The target was the CBM21 domain of protein phosphatase 1 regulatory subunit 3C-B from Danio rerio.

Target sequence: RNRLKKNLVCLENCIIQERSVTGTVKVSNVSFEKVVHVRITFDSWKSHTDIPCTYMNNVYGCEDVDTFSFSIDLPSFVAPHEQVEFCLSYKTHDMTYWDNNDGKNYKLV

Starting minibinder, 68 residues: SPPLSPEDVASIKAAIRRVIEENGGEEARASSAEELFELLVEAEPSAARFLRRNREATLELIREVLAQ

The predicted pose of the binder on its target:
Amino acid sequence: RNRLKKNLVCLENCIIQERSVTGTVKVSNVSFEKVVHVRITFDSWKSHTDIPCTYMNNVYGCEDVDTFSFSIDLPSFVAPHEQVEFCLSYKTHDMTYWDNNDGKNYKLV
Amino acid sequence: SPPLSPEDVASIKAAIRRVIEENGGEEARASSAEELFELLVEAEPSAARFLRRNREATLELIREVLAQ
């Protein structure tokens, strides 16, 4: 909502399941080309993976906002006490915008 | 609505050329700008709402490509 106006990208929904995380991302409709990723760590940012989000057709909403979806397979094992969290990136007009939950990221554990 | 960026103009023109080529080339160029606009929207689902929000500017780009 307000985060979308500031960062041009924000997490809408996130559903955590036993073996996967799925969710939706809202972005500002300001360009022809849009590239949206989830950046996720399973090891306290020692490494990360970028998962592309897929454009969602037929979502009700205003013309100013597009919706993307993602699905992330969770690993079978995460070492104890590791941070598992993600942030979102949105590339538009050759600029990259981030939703990192005000610097805290979105924590899964 | 703000003016189209140079990046948007280049990308939209590239997409218009692809639509023309994919729809028979010379035959597609005989279509109206409005008909090509709808083909463009169908070809670019993730950009459809952006194109409709910028309909008049997109139609001018279509006419520009057709003139060349």
């Amino acid at each position: 909502r307000n985060r979308l106006k500031k960062n041009l990208v924000c997490l809408e929904n996130c559903i955590i399941q036993e073996r996967s995380v799925t969710g939706t991302v809202k972005v500002s409709n300001v360009s022809f080309e849009k590239v949206v990723h989830v950046r996720i760590t399973f090891d306290s940012w020692k490494s990360h993976t970028d998962i592309p989000c897929t454009y969602m057709n037929n979502v009700y909403g205003c013309e100013d906002v597009d919706t993307f979806s993602f699905s992330i397979d969770l690993p079978s094992f995460v070492a104890p006490h590791e941070q598992v969290e993600f942030c979102l990136s949105y590339k538009t007009h050759d600029m990259t915008y981030w939703d990192n939950n005000d610097g805290k990221n979105y924590k899964l554990v | 609505s703000p003016p189209l960026s140079p990046e948007d103009v280049a990308s939209i023109k590239a997409a218009i050329r692809r639509v023309i080529e994919e729809n028979g080339g010379e035959e597609a160029r005989a279509s109206s700008a409005e008909e090509l606009f709808e083909l463009l929207v169908e070809a670019e689902p993730s950009a459809a709402r952006f194109l409709r929000r910028n309909r008049e500017a997109t139609l001018e780009l279509i006419r520009e490509v057709l003139a060349q």

Every structure here, and every effect of a mutation on binding, came from computational prediction rather than measurement.

Round 1 made four mutations in the binder: D8Y, S11L, I12L and R49N. Asp8 had hydrogen-bonded to the target's His93 and Phe32 backbone, while Ser11 and Ile12 rested against Phe32. Arg49 had formed a salt bridge with target Asp66 and hydrogen bonds to the backbone of Cys62 and Val65. The predicted change in binding was a large decrease, so the starting design remained the incumbent, the best design so far. The mutant could not be placed reliably on the target. Losing polar anchors on two helices at once may have been too much.

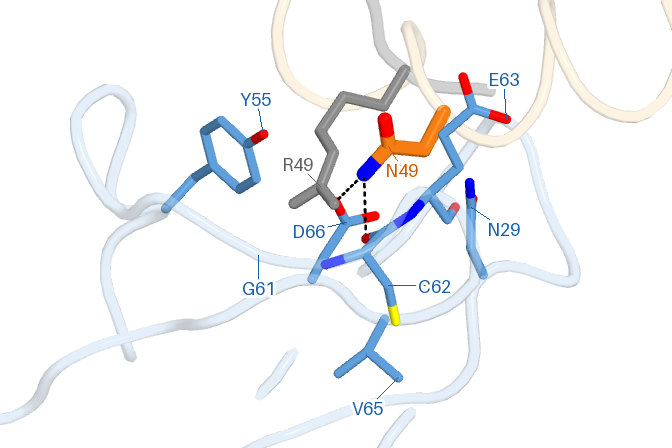
R49N near target Cys62, Val65 and Asp66, with the old side chain in gray, the new one in orange and target residues in blue. Each close-up shows one of several predicted models, with close polar atoms joined by dashes; some don't hold up in repeat predictions, and the text doesn't count them.

Round 2 tried A47Y and F50M in the binder's fourth helix. Ala47 had touched target Phe32, and Phe50 had lain across Val30, Ser31 and Phe32. What the pair did to predicted binding was weaken it greatly, and no dependable pose emerged. Tyrosine may have been too large for an alanine's space, and flexible methionine may have been a poor substitute for a flat ring.

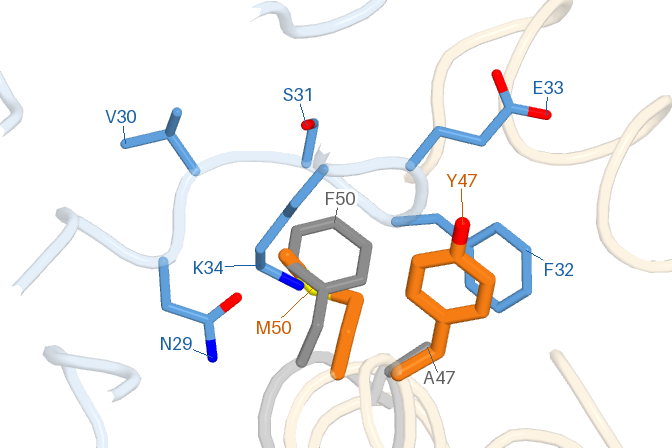
F50M and A47Y beside the target stretch from Asn29 to Lys34.

Round 3 combined E7L, V41P, A47N and E64R. Binder Glu7 had sat near the similarly charged target Asp94, and Ala47 against target Phe32; Val41 and Glu64 had no steady partners. With these mutations, the binder was expected to bind far less tightly. Its position was too uncertain to read contacts from, though a polar asparagine pressed against an aromatic ring was one plausible problem.

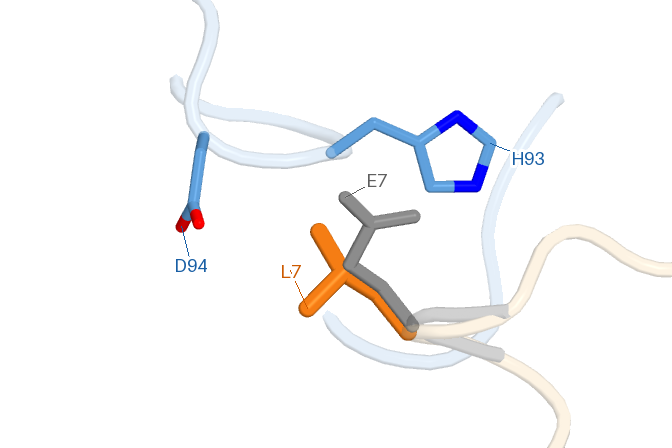
E7L with target His93 and Asp94.

Round 4 paired I12L with F50T, changing two binder residues that met target Phe32 from different helices. Relative to the incumbent, the pair made the modelled interaction much weaker, again without a trustworthy pose. Threonine offers far less surface than phenylalanine, and leucine branches differently from isoleucine, so either could have spoiled the fit.

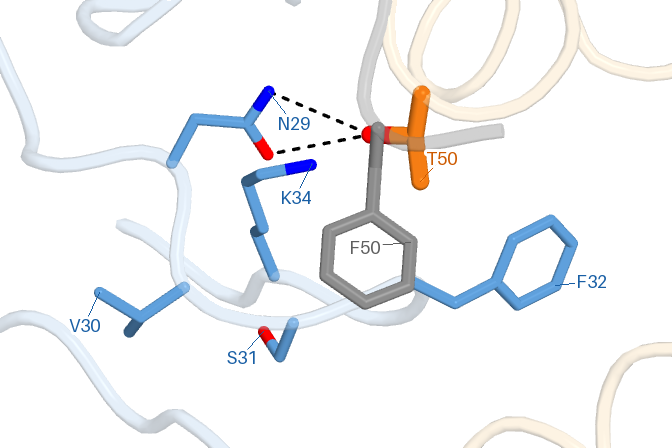
F50T with target Val30, Ser31 and Phe32.

Round 5 introduced S5H and R53N. Ser5, in the binder's opening loop, had hydrogen-bonded to target His93. Arg53 had bonded to the target's Asn29 backbone and formed a salt bridge with Asp64. Predicted binding stayed roughly put, and the incumbent was kept. His5 leaned on His93 without the hydrogen bond, and Asn53 only grazed the target. Meanwhile, binder Glu7 gained contact with His93 and a hydrogen bond to the Asp94 backbone, perhaps offsetting those losses.

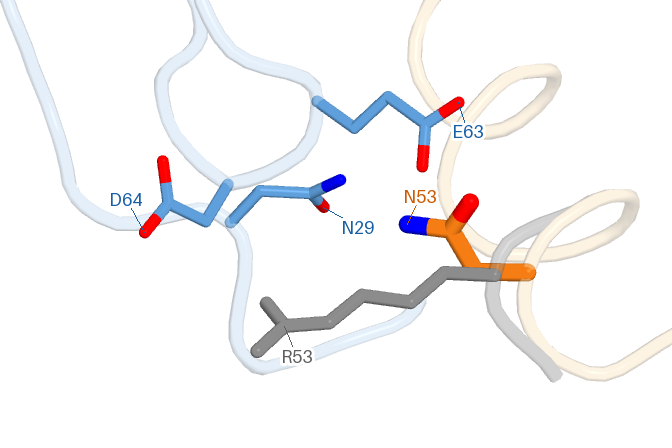
R53N with target Asn29, Glu63 and Asp64.

Round 6 tested E44W and F50Q, where the binder's loop residue Glu44 and helical Phe50 had both touched target Phe32. Once these were made, the binder was predicted to grip more loosely than the incumbent. Trp44 lay against target Phe32 and Glu33. Gln50 still touched Phe32 and bonded to the Asn29 backbone, but gave up Val30 and Ser31. Binder Ser5 also lost His93, and Asp8 lost its bond to the Phe32 backbone. The new contacts apparently could not replace the original fit.

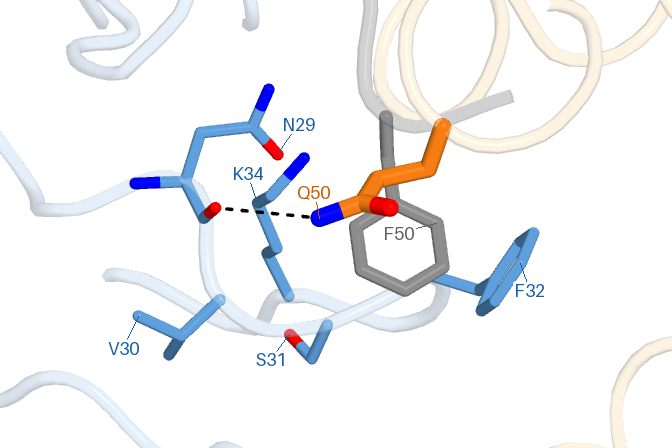
F50Q with target Asn29, Val30, Ser31 and Phe32.

Round 7 brought S11G, P45L, A47L and F50T. Binder Ser11, Ala47 and Phe50 had all bordered target Phe32, while Pro45 had brushed Tyr55 and Asn57. The computed effect on binding was a steep decrease, with no reliable placement. Adding bulk at position 47 while removing it at 11 and 50 probably distorted the pocket for Phe32, and glycine may also have loosened the first helix.

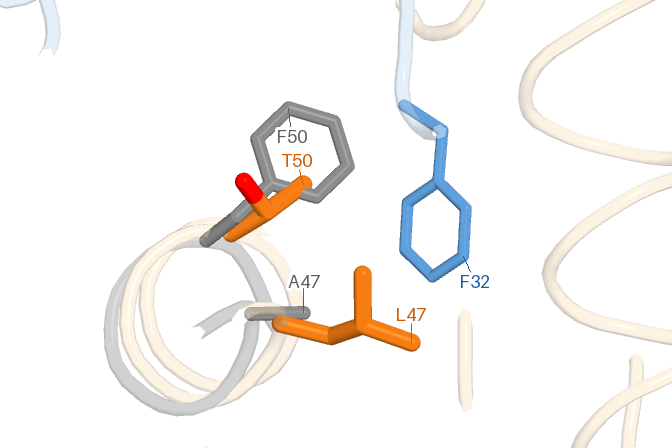
F50T and A47L around target Phe32, with the old binder laid onto the new pose.

Round 8 made I12M, A15V, E44V and R53N. The first three binder positions had contacted target Phe32, and Arg53 had held Asn29 and Asp64. The mutations left predicted binding about as it was, and none was carried forward. Met12, Val15 and Val44 all still met Phe32, suggesting that this side of the pocket accepted other nonpolar shapes. Asn53 found the target's Glu63 backbone, and for a second time a design managed without the Asp64 salt bridge.

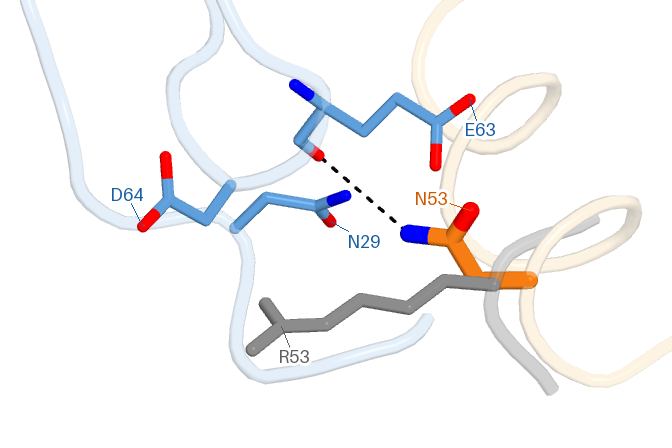
R53N alongside target Asn29, Glu63 and Asp64.

Round 9 put in two histidines, S11H and R49H. Binder Ser11 had hydrogen-bonded to target Glu33, and Arg49 had engaged Cys62, Glu63, Val65 and Asp66. With both changes, the binder was expected to bind about as tightly, so the incumbent stayed. His11 lost the hydrogen bond but kept touching Phe32 and Glu33, while His49 rested on Glu63 and hydrogen-bonded to Asp66. Histidine seemingly preserved enough of arginine's polar role, perhaps helped by a new bond from binder Glu7 to the target's Asp94 backbone.

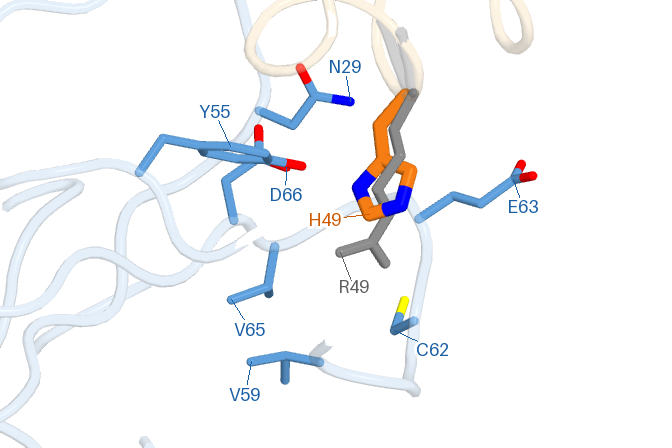
R49H with target Cys62, Glu63, Val65 and Asp66.

Round 10 tried S5Y, D8Q, R49Y and R53Y. Binder Ser5 and Asp8 had bonded to target His93, and the two arginines had paired with target Asp66 and Asp64. Compared with the incumbent, the predicted interaction became far weaker, and the pose was uncertain. Tyrosines would bring no positive charge to that acidic patch, and the longer Gln8 may have missed aspartate's hydrogen bonds, but these effects could not be separated.

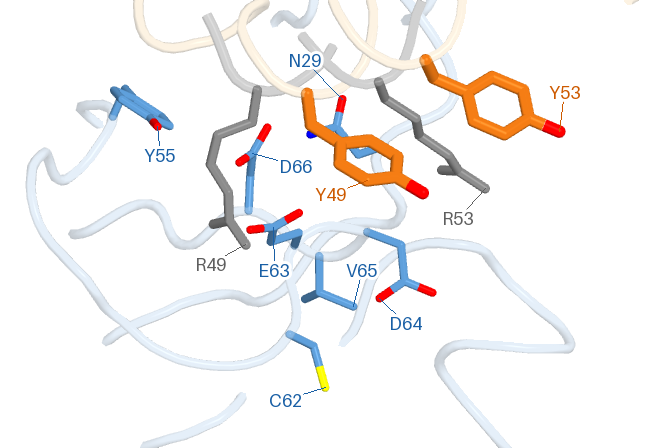
R49Y and R53Y near target Glu63, Asp64 and Asp66.

Round 11 combined A15M, A47L, R49T and R53N. Both binder alanines had sat against target Phe32, and both arginines had faced the acidic patch. Predicted binding went down sharply, leaving no credible arrangement to inspect. Every design with a larger residue at position 47 had now fared this way, whether it carried tyrosine, asparagine or leucine. That hinted at a tight space, although other mutations always came along.

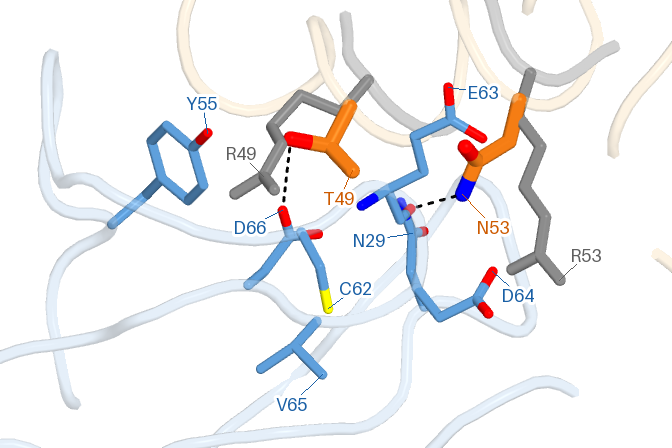
R49T and R53N near target Asn29, Asp64 and Asp66.

Round 12 introduced S11A and A47G. Binder Ser11 had touched target Phe32 and hydrogen-bonded to Glu33, and Ala47 had pressed on Phe32. Once the pair was in place, the binder was predicted to grip more tightly, and it became the new incumbent. Ala11 stayed against Phe32 and Glu33 without the hydrogen bond, Gly47 only skimmed Phe32 and Lys34, and binder Pro45 settled onto target Tyr55. Removing a methyl group at 47 may have eased crowding, while alanine at 11 may have steadied the helix. Neither mutation was tested alone.

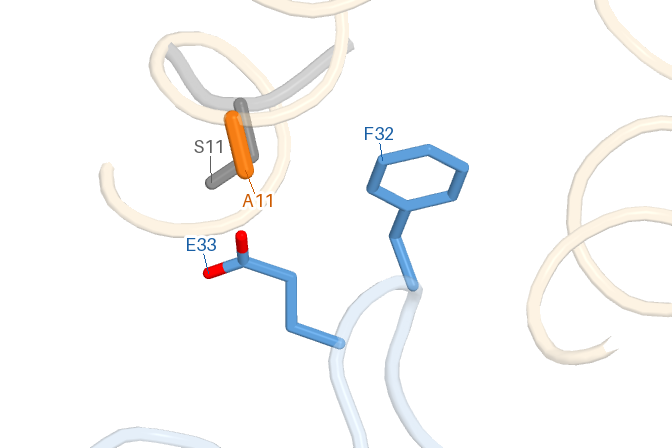
S11A with target Phe32 and Glu33.

Round 13 applied D8A and R53N to this new incumbent. Binder Asp8 had bonded to the target's His93 and Phe32 backbone, and Arg53 had contacted Asn29, Glu63 and Asp64. The result was a large decrease in predicted binding. Both replacements made only glancing contact, and binder Ser5 lost its hydrogen bond to His93. Since R53N had appeared in two roughly neutral designs, the likelier cause was losing Asp8, which linked two separate target loops.

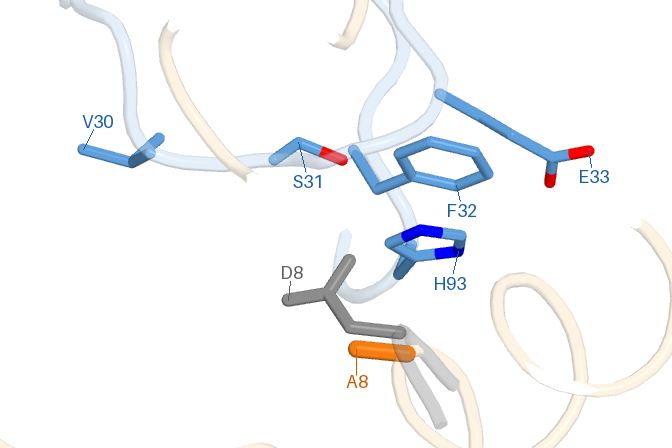
D8A with target Ser31, Phe32 and His93.

Round 14 tested E7Q and V9S in the binder's first helix. Glu7 had been close to negatively charged target Asp94, while Val9 had no lasting contact. The pair left modelled binding essentially unchanged and was not kept. Gln7 lightly touched target His93 and Asp94, and Ser9 stayed off the interface. Binder Arg53 gained a salt bridge with target Glu63, but Ser5 lost its bond to His93, so small gains and losses may have cancelled.

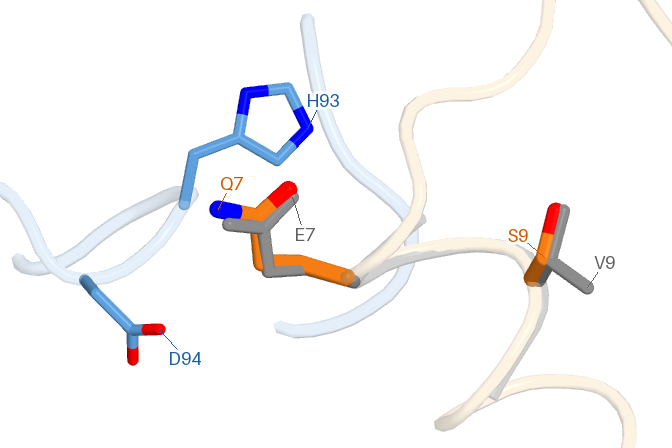
E7Q and V9S with target His93 and Asp94.

Round 15 made K13R, E22D, A30G and V41P across the binder's first three helices. None of the old residues had steadily touched the target. With these four, the binder was expected to bind more tightly, and all were carried forward. The new residues also stayed off the interface. Elsewhere, binder Ser46 reached target Phe68 and Glu44 met the like-charged Glu33, while Pro45 left Tyr55 and Arg49 lost its salt bridge to Asp66. These contacts did not explain the gain; a subtle shift in the helices was one possibility.

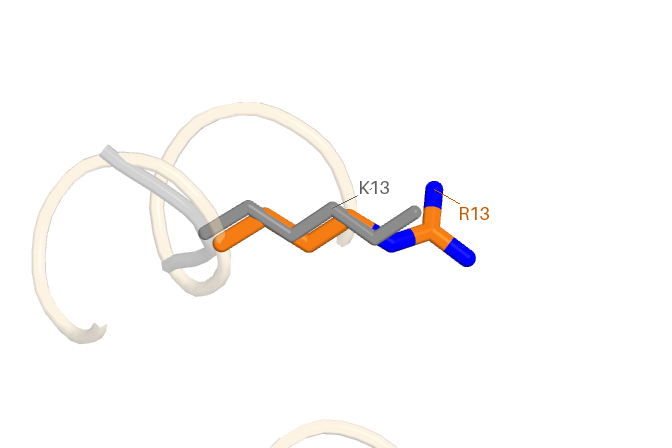
K13R, with no target residue close enough to be drawn.

Round 16 paired E7K with D8S. Binder Glu7 had still been near target Asp94, and Asp8 had touched Ser31 while bonding to His93 and the Phe32 backbone. Relative to the incumbent, the pair made the computed interaction much weaker. Lys7 did form a salt bridge with Asp94, but Ser8 scarcely reached aspartate's former partners. As in round 13, the hydrogen bonds of Asp8 looked important, and a new charge pair next door apparently could not make up for them.

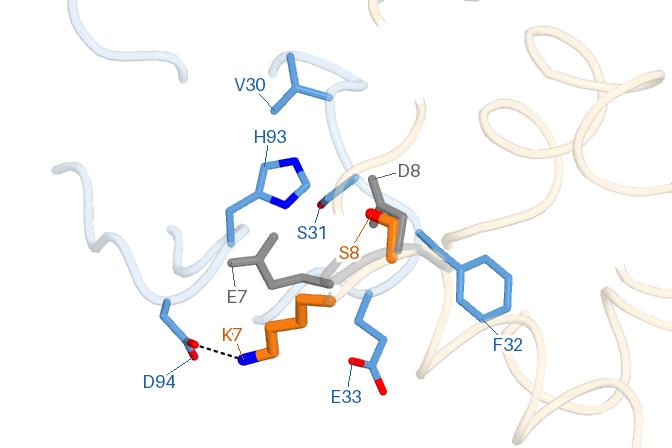
D8S and E7K with target Ser31, Phe32, His93 and Asp94.

Round 17 tried S5A and E7Q. Binder Ser5 had hydrogen-bonded to target His93, and Glu7 had remained beside Asp94. Once both were made, the binder was predicted to hold on slightly more tightly, and it replaced the incumbent. Ala5 hardly met His93, but Gln7 rested against it, and binder Ser46 added packing on target Lys34. Removing a negative charge near Asp94 may have helped. However, E7Q had brought no clear gain alongside V9S in round 14, so any benefit probably depended on its surroundings.

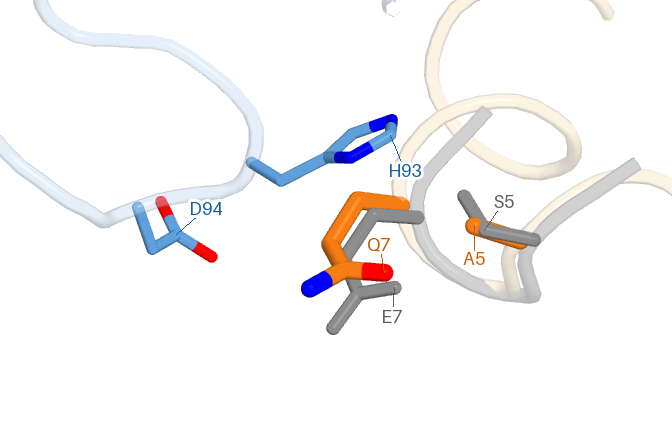
E7Q and S5A with target His93 and Asp94.

That design was the best overall, with predicted binding far better than at the start. It carried S11A and A47G from round 12, K13R, E22D, A30G and V41P from round 15, and S5A and E7Q from round 17.

Final sequence: SPPLAPQDVAAIRAAIRRVIEDNGGEEARGSSAEELFELLPEAEPSGARFLRRNREATLELIREVLAQ

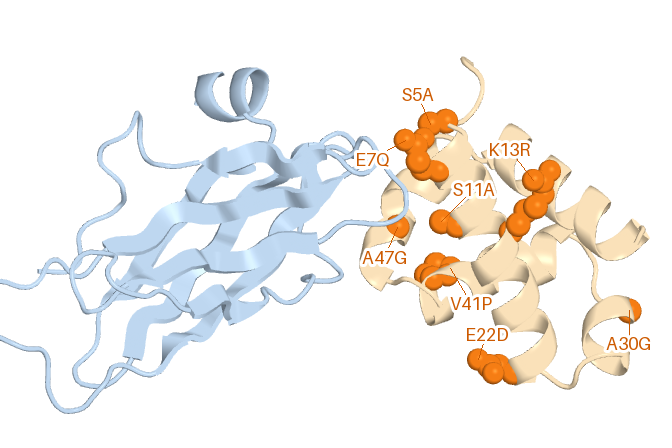
The final complex, with the target in pale blue, the binder in pale orange and side chains that differ from the start as orange spheres.

Above all, the predictions favored a snug pocket around target Phe32, lined by binder Ala11, Ile12, Ala15, Glu44, Phe50 and Leu51. Moderate nonpolar replacements were tolerated at 12, 15 and 44. Position 47 appeared to need glycine or alanine, and position 50 its phenylalanine ring. Beside the pocket, the predictions favored Asp8, bonding to the target's His93 and Phe32 backbone. Binder Ser46, never varied, added contacts with target Lys34, Tyr55 and Phe68.

Along the target's acidic stretch around Glu63 and Asp64, the best design used Arg49, Arg52 and Arg53 for backbone hydrogen bonds and salt bridges, though individual salt bridges seemed dispensable. Because mutations always came in groups, these preferences remained inferences. The changes to avoid were those that always accompanied weaker predicted binding: enlarging position 47, replacing Phe50 or Asp8, and removing Arg49 and Arg53 together.